# A nanobody against a Notoacmeibacter DUF4189 protein

The target is a DUF4189 domain-containing protein from Notoacmeibacter sp. The site is a helix, the loop after it and the following strand.

Target sequence: MKTGLLKSAFVCCMLATGLAGITPAFAQDYYGAIAYSPERGAWGWAKDYQSQDEAEDRAMEECEQRSDGTECRVATWFRNGCGSLASGPNGWGADWGNSDWEAATKAMERCSEHSKDCKVKEKICVQQ

Starting nanobody: QVQLVESGGGLVQAGGSLRLSCTASGYISNIIVTAWYRQAPGKERELVAAILSDDFTHYADSVKGRFTISRDNTKNTVSLQMDSLKPEDTAVYYCNALATNASDFTIRDFWGQGTQVTVSS

Computed backbone of the complex, before any changes:
């Protein structure tokens, strides 16, 4: 039985017809992350992964490649949103939000609690 | 105590332009962001445009392409160029700066008194 007819009832539940023009919305979460090496001033990022772990692993790989494998950490991760990294001579900050502006402003605030002359280094938004 | 002072408001016909300016009365250390907000009668104050200290800019969707925020560090001035003005842009416009204290990095928030912008149809 091709169906698993009964199993095919999974949300193609609109099989009968004019609902056929309505694709089932696979409400997927999209994950991103930023990893940062404060000592090397290097960072990496990932977006549009389907799990936090995959996004963090990819961001860490990119950061490690750029920092010669040293001192990277996940700076922020985000789901269905944006992340940002800011740094200055004496500190750094990272945060996330529902927009690149929100993420960047919060990252700048976090950085500015520790350093003068903070600058946004990265802004990444996942697909929605 | 440092004050922000806005100027450049007034009455203008729809389709016209105005340039708002914001100047601090004294030194503000470690500015993170300077912004323009507006509040129309009966509405909540809303962000219009902002500029981070590293020159990243942001605009509300309703003003994108019509308004431009800029900073002149030699004059300690932040400006809002407003082009193609519409009656719905009528509001009191406020300058805002967010900064940290140089000695302990605590957050400080500065507001101006506001300037009226009226766009006649």
């Amino acid at each position: 039985m091709k169906t698993g007819l009964l199993k095919s009832a999974f949300v193609c539940c609109m099989l009968a017809t004019g609902l056929a023009g309505i694709t089932p919305a696979f409400a997927q979460d999209y994950y991103g992350a930023i990893a940062y090496s404060p000592e090397r001033g290097a960072w990496g990022w990932a977006k549009d992964y389907q799990s936090q772990d995959e996004a963090e692993d990819r961001a860490m790989e990119e950061c490690e490649q750029r920092s010669d494998g040293t001192e990277c950490r996940v700076a922020t991760w985000f789901r269905n949103g944006c992340g940002s990294l800011a740094s200055g001579p004496n500190g750094w900050g990272a945060d996330w939000g529902n927009s690149d502006w929100e993420a960047a402003t919060k990252a700048m605030e976090r950085c500015s609690e520790h350093s003068k002359d903070c600058k946004v280094k990265e802004k990444i938004c996942v697909q929605q | 105590q440092v004050q922000l002072v806005e100027s450049g408001g007034g009455l203008v016909q729809a389709g016209g332009s105005l340039r708002l300016s914001c100047t601090a009365s004294g030194y503000i250390s470690n500015i993170i962001v300077t912004a323009w907000y507006r509040q129309a009668p009966g509405k909540e104050r809303e962000l219009v445009a902002a500029i981070l200290s590293d020159d990243f800019t942001h605009y509300a969707d309703s003003v994108k392409g019509r308004f431009t925020i800029s900073r002149d560090n030699t004059k300690n001035t932040v400006s809002l160029q407003m082009d193609s003005l519409k009656p719905e842009d009528t509001a009191v416009y406020y300058c805002n700066a967010l900064a940290t204290n140089a000695s302990d990095f605590t957050i400080r928030d500065f507001w101006g008194q506001g300037t009226q912008v009226t766009v006649s149809s």

Numbering is sequential along each chain, with no antibody scheme. All structures are computed, and each verdict on binding is a prediction from a modelled interface, not a measurement.

The target's helix presents W101, M108, E109, S112 and E113, its loop K116 and D117, and its strand K119, V120 and K123. Each mutant is built on, and compared with, the best design so far: the incumbent.

## First contacts with the helix

The mutant carrying L52D, D54N and L98I is predicted to bind far worse. In the starting nanobody, L52 rests on the target's W101, D54 meets its K119 and hydrogen-bonds to its V120 backbone, and L98 touches its E109. The mutant has no reliable pose. A charge against tryptophan is a plausible problem, but no swap is isolated.

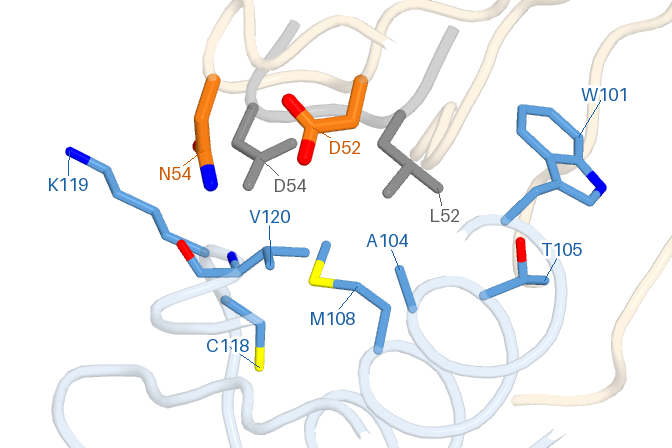
L52D and D54N near target W101, K119 and V120, with old side chains gray, new ones orange and target residues blue. The close-ups each come from a single predicted structure, whose polar contacts are dashed; the description keeps to bonds found in a majority of the models.

With I32N alone, predicted affinity falls sharply. In CDR1, I32 lies across the target's M108, E109 and S112, whereas the asparagine version finds no dependable placement. This stretch of helix probably needs a nonpolar cover, which a small amide cannot supply.

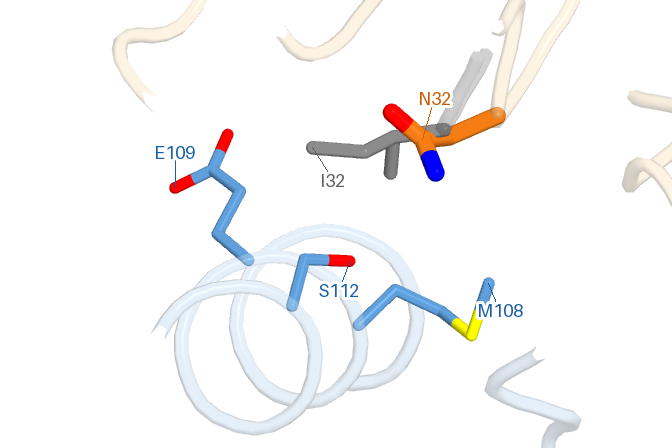
I32N beside target M108, E109 and S112.

F105T, in CDR3, also makes a much poorer predicted binder. The ring reaches the target's E113, H114 and S115; threonine keeps only E113, and the binder's T100 leaves target S112. That lost coverage may contribute in this background.

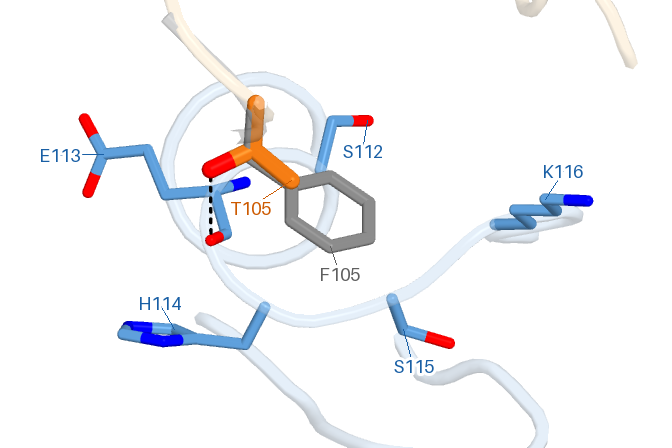
F105T with target S112 through K116.

## CDR2 and the strand

Swapping in F56L improves the modelled interface. Phenylalanine touches the target's W101, A104 and K123, while leucine sits against V120 and K123, and the binder's L52 gains target M108. The smaller side chain may let CDR2 settle more snugly between helix and strand. This mutant becomes the incumbent.

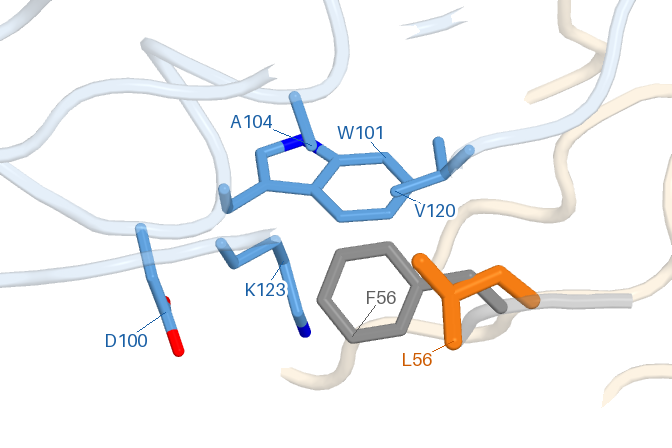
F56L among target W101, A104, V120 and K123.

D54S is expected to reduce affinity greatly. Aspartate lies against the target's K119 and hydrogen-bonds to its V120 backbone, but serine only grazes both. The binder's I32 also loses target E109, although L52 and F105 pick up contacts. Serine is probably too short to secure the strand, and it offers the lysine no opposite charge.

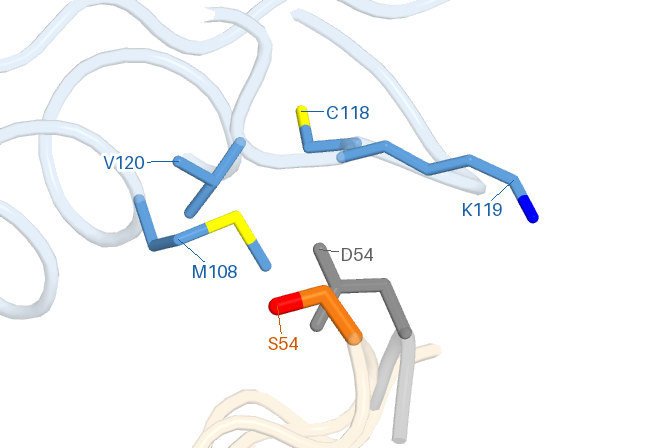
D54S next to target K119 and V120.

## The flanks of the helix

Together, S29Y, I32V and F105G leave predicted affinity about unchanged. Binder position 29 has no persistent contact either way. V32 keeps the target's M108 and E109 but misses S112, which the binder's T100 also leaves; G105 gives up target E113, and D54 gains target M108. Given the threonine result, the ring at 105 is surprisingly dispensable here. The incumbent stays.

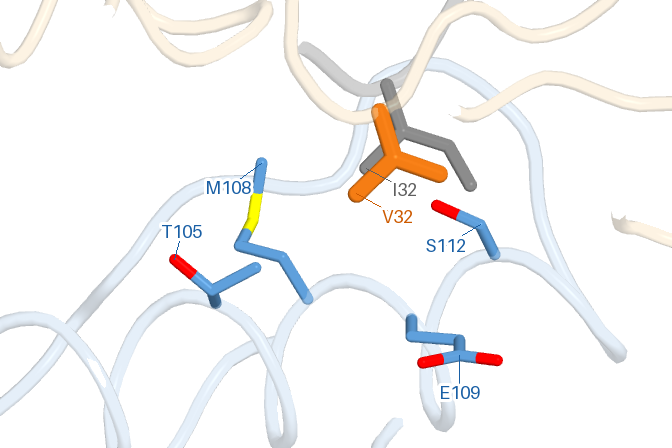
I32V against target M108, E109 and S112.

The combination S29Y, L98K and F105G is predicted to bind better. Y29 now leans on the target's K116, where serine had no steady partner, and the binder's N30 gains a hydrogen bond to the target's S112 backbone. K98, like the leucine, only brushes target E109, and G105 scarcely reaches E113. Relative to the previous mutant, this one keeps I32 and adds K98, so either could make the difference. All three swaps carry forward.

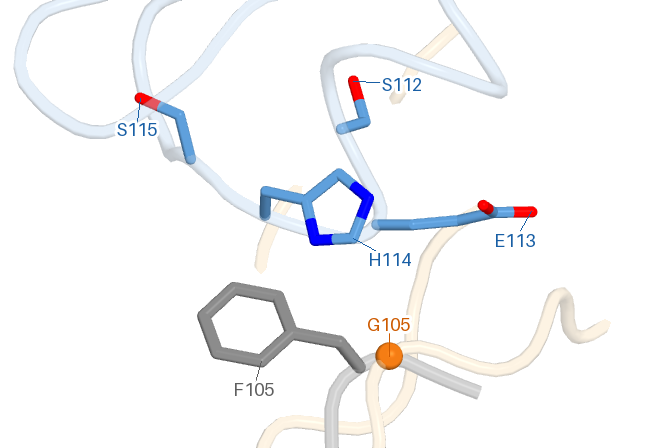
F105G near target S112, E113, H114 and S115.

Predicted affinity rises when the binder takes L56I, N101L and D109E. I56 meets the target's V120 as leucine did, and CDR3 positions 101 and 109 have no lasting target contact before or after. The changes are elsewhere: binder K98 forms a salt bridge with the target's E109 and V33 engages its W101, while N30 and T100 lose their hold on its S112. A subtle repositioning may be responsible, with no single swap to credit. This is the new incumbent.

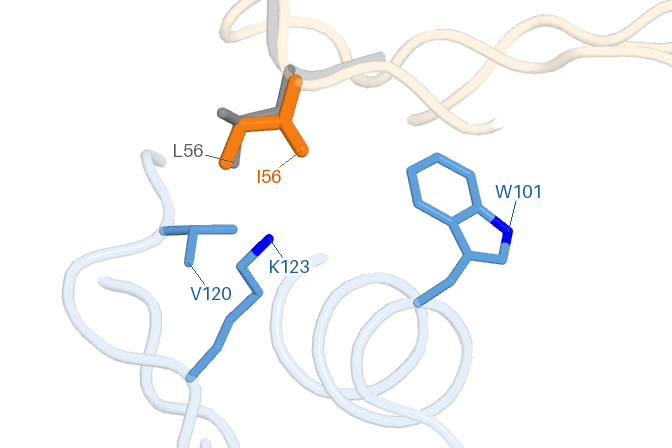
L56I with target W101, V120 and K123.

## Along the helix and around its tryptophan

The modelled interface deteriorates badly with I32Y, S53E and I56L. Y32 keeps isoleucine's helix partners and adds a hydrogen bond to the target's E109. E53, replacing a marginal serine, hydrogen-bonds to the target's D117 backbone but brings like charges together. L56 loosens on target V120, and Y29 leaves target K116. Repulsion or tyrosine's bulk could outweigh the new bonds.

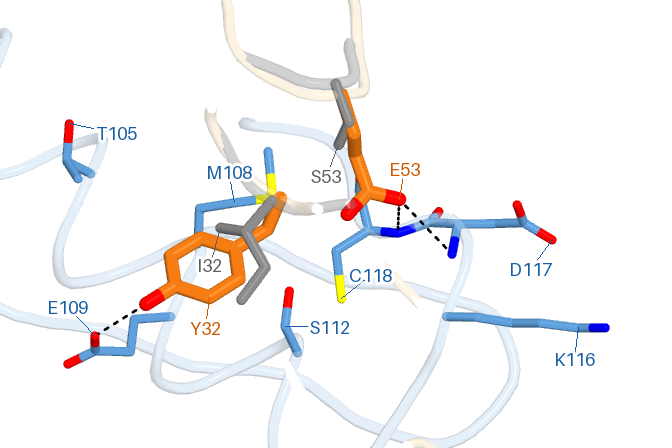
I32Y and S53E with target M108, E109, S112 and D117.

I51F, in CDR2, is a poorer predicted binder. Both side chains merely skim the target's W101, so the contacts do not explain the drop.

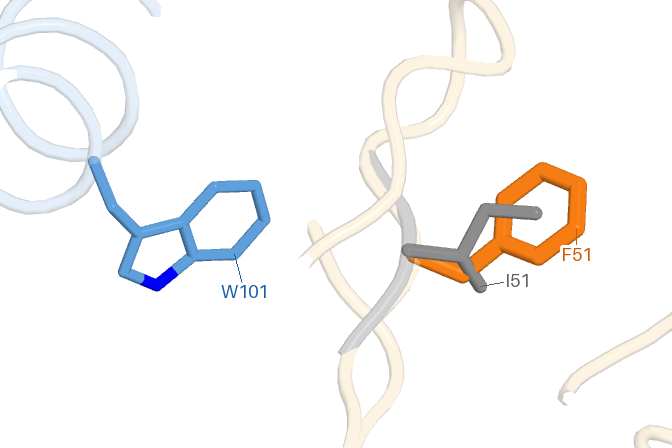
I51F and target W101.

Even the conservative L52I is predicted to bind much worse. Isoleucine retains the target's W101 and M108 and adds A104, but the binder's D54 loses both target K119 and the V120 backbone hydrogen bond. Branching nearer the main chain may displace CDR2, echoing what is lost with D54S.

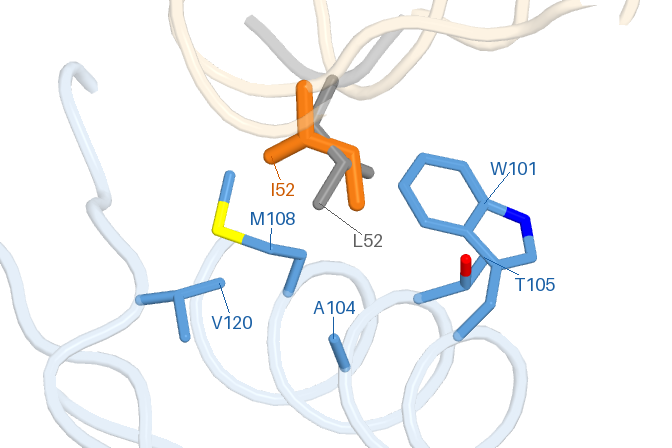
L52I among target W101, A104, M108 and V120.

Combining Y29N, V33Y and D54Q lowers predicted affinity steeply. N29 gives up the target's K116, and Y33 contacts its T105 in place of W101. Q54 preserves the K119 contact and the V120 hydrogen bond, though without a charge, and K98 presses closer to target E109. Keeping that hydrogen bond is apparently not enough by itself.

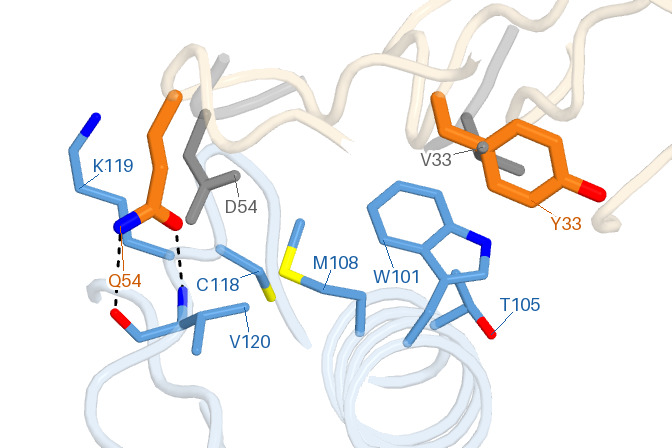
D54Q and V33Y with target W101, T105, K119 and V120.

A50I, I56Y and H58V together are expected to reduce affinity substantially. Binder positions 50 and 58 still touch the target's W101, and L47 joins them, but V33 and L52 lose it. Y56 trades target V120 for contact and a hydrogen bond with K123. Extra bulk may push the tryptophan out of its original seat.

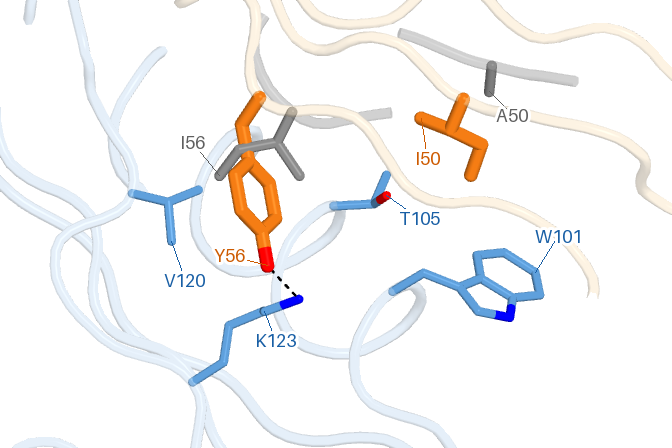
I56Y and A50I around target W101, V120 and K123.

## Toward the loop

With N30L, S53P and I56V, the design is a far poorer predicted binder. The incumbent's N30 touches the target's K116 and hydrogen-bonds to its D117 backbone; leucine has no polar side chain for this and lies against S112 instead. P53 firms up contact with target M108, while V56 loses V120 and only grazes W101 and K123. Either loss could matter.

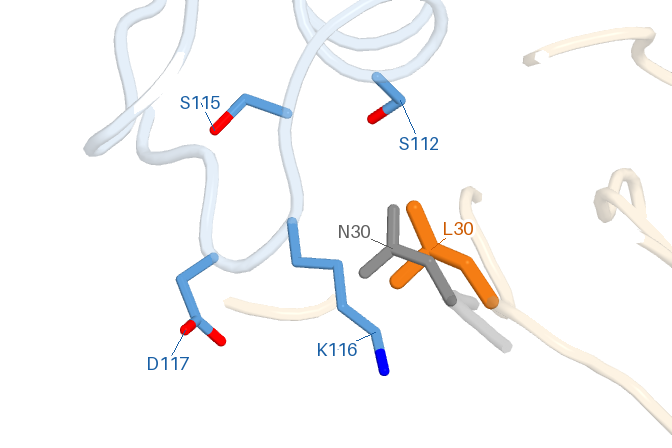
N30L beside target S112, K116 and D117.

Predicted affinity drops heavily for N30V, I32Y and A50F. V30 hardly reaches the target's K116 and lacks the backbone bond. Y32 and F50 keep their predecessors' partners, yet V33 and L52 lose target W101, and K98 loses its salt bridge. As with A50I, enlarging position 50 accompanies a disturbed tryptophan pocket, though neither mutant isolates it.

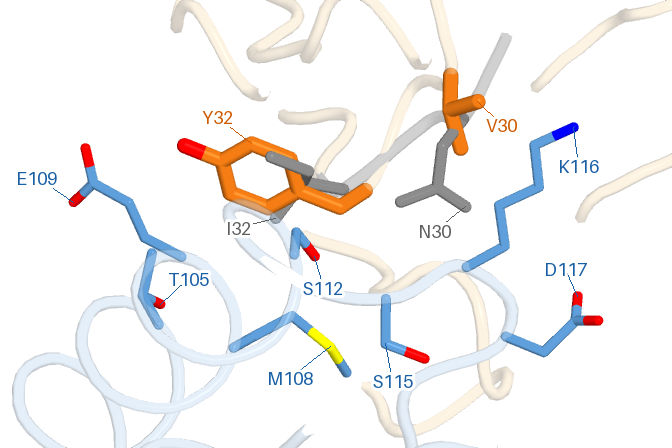
I32Y and N30V with target M108, E109, S112, K116 and D117.

S53R leaves the modelled interface about as good as before. Serine lightly touches the target's M108 and C118, whereas arginine reaches D117 and forms a salt bridge. The cost of desolvating and ordering a long side chain may cancel the gain. The swap is not kept.

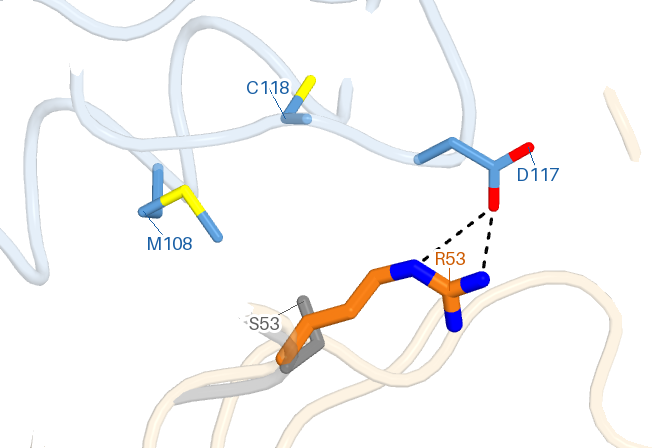
S53R near target M108, D117 and C118.

## What the target wants

The best design carries S29Y, F56I, L98K, N101L, F105G and D109E. It is predicted to bind far better than the start, with a confidently modelled interface.

Final nanobody: QVQLVESGGGLVQAGGSLRLSCTASGYIYNIIVTAWYRQAPGKERELVAAILSDDITHYADSVKGRFTISRDNTKNTVSLQMDSLKPEDTAVYYCNAKATLASDGTIREFWGQGTQVTVSS

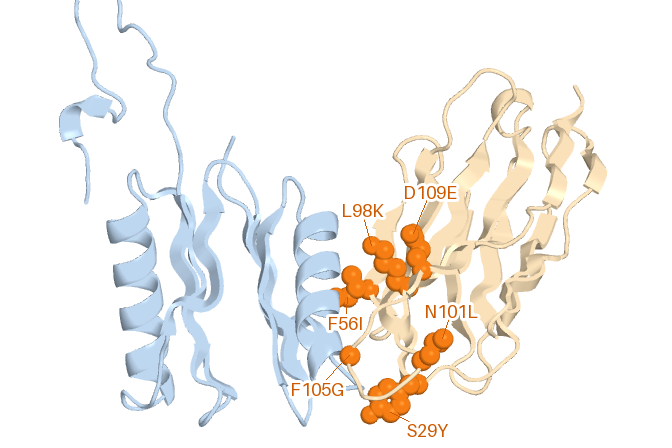
The final complex, target pale blue and binder pale orange, with side chains that differ from the start as orange spheres.

The predictions favor a compact, mostly nonpolar seat for the target's W101, formed by the binder's V33, A50, L52 and H58, with leucine specifically at 52. Binder position 32 suits an aliphatic side chain across target M108, E109 and S112. At the strand, they favor D54 for its reach to target K119 and the V120 backbone, and leucine or isoleucine at 56 against V120.

At the edges, the best model has binder Y29 and N30 on target K116, N30 bonded to the D117 backbone, K98 paired with target E109, and I107 against target E109 and E113. None of these contacts is tested in isolation.

The predictions argue against asparagine at 32, serine at 54, isoleucine at 52, phenylalanine at 51 and threonine at 105. Less certainly, they disfavor added bulk at 32, 33 or 50, nonpolar residues at 30, and an acid facing target D117. New polar bonds alone bring no assured gain; preserving the fit at the tryptophan and the strand appears to matter more.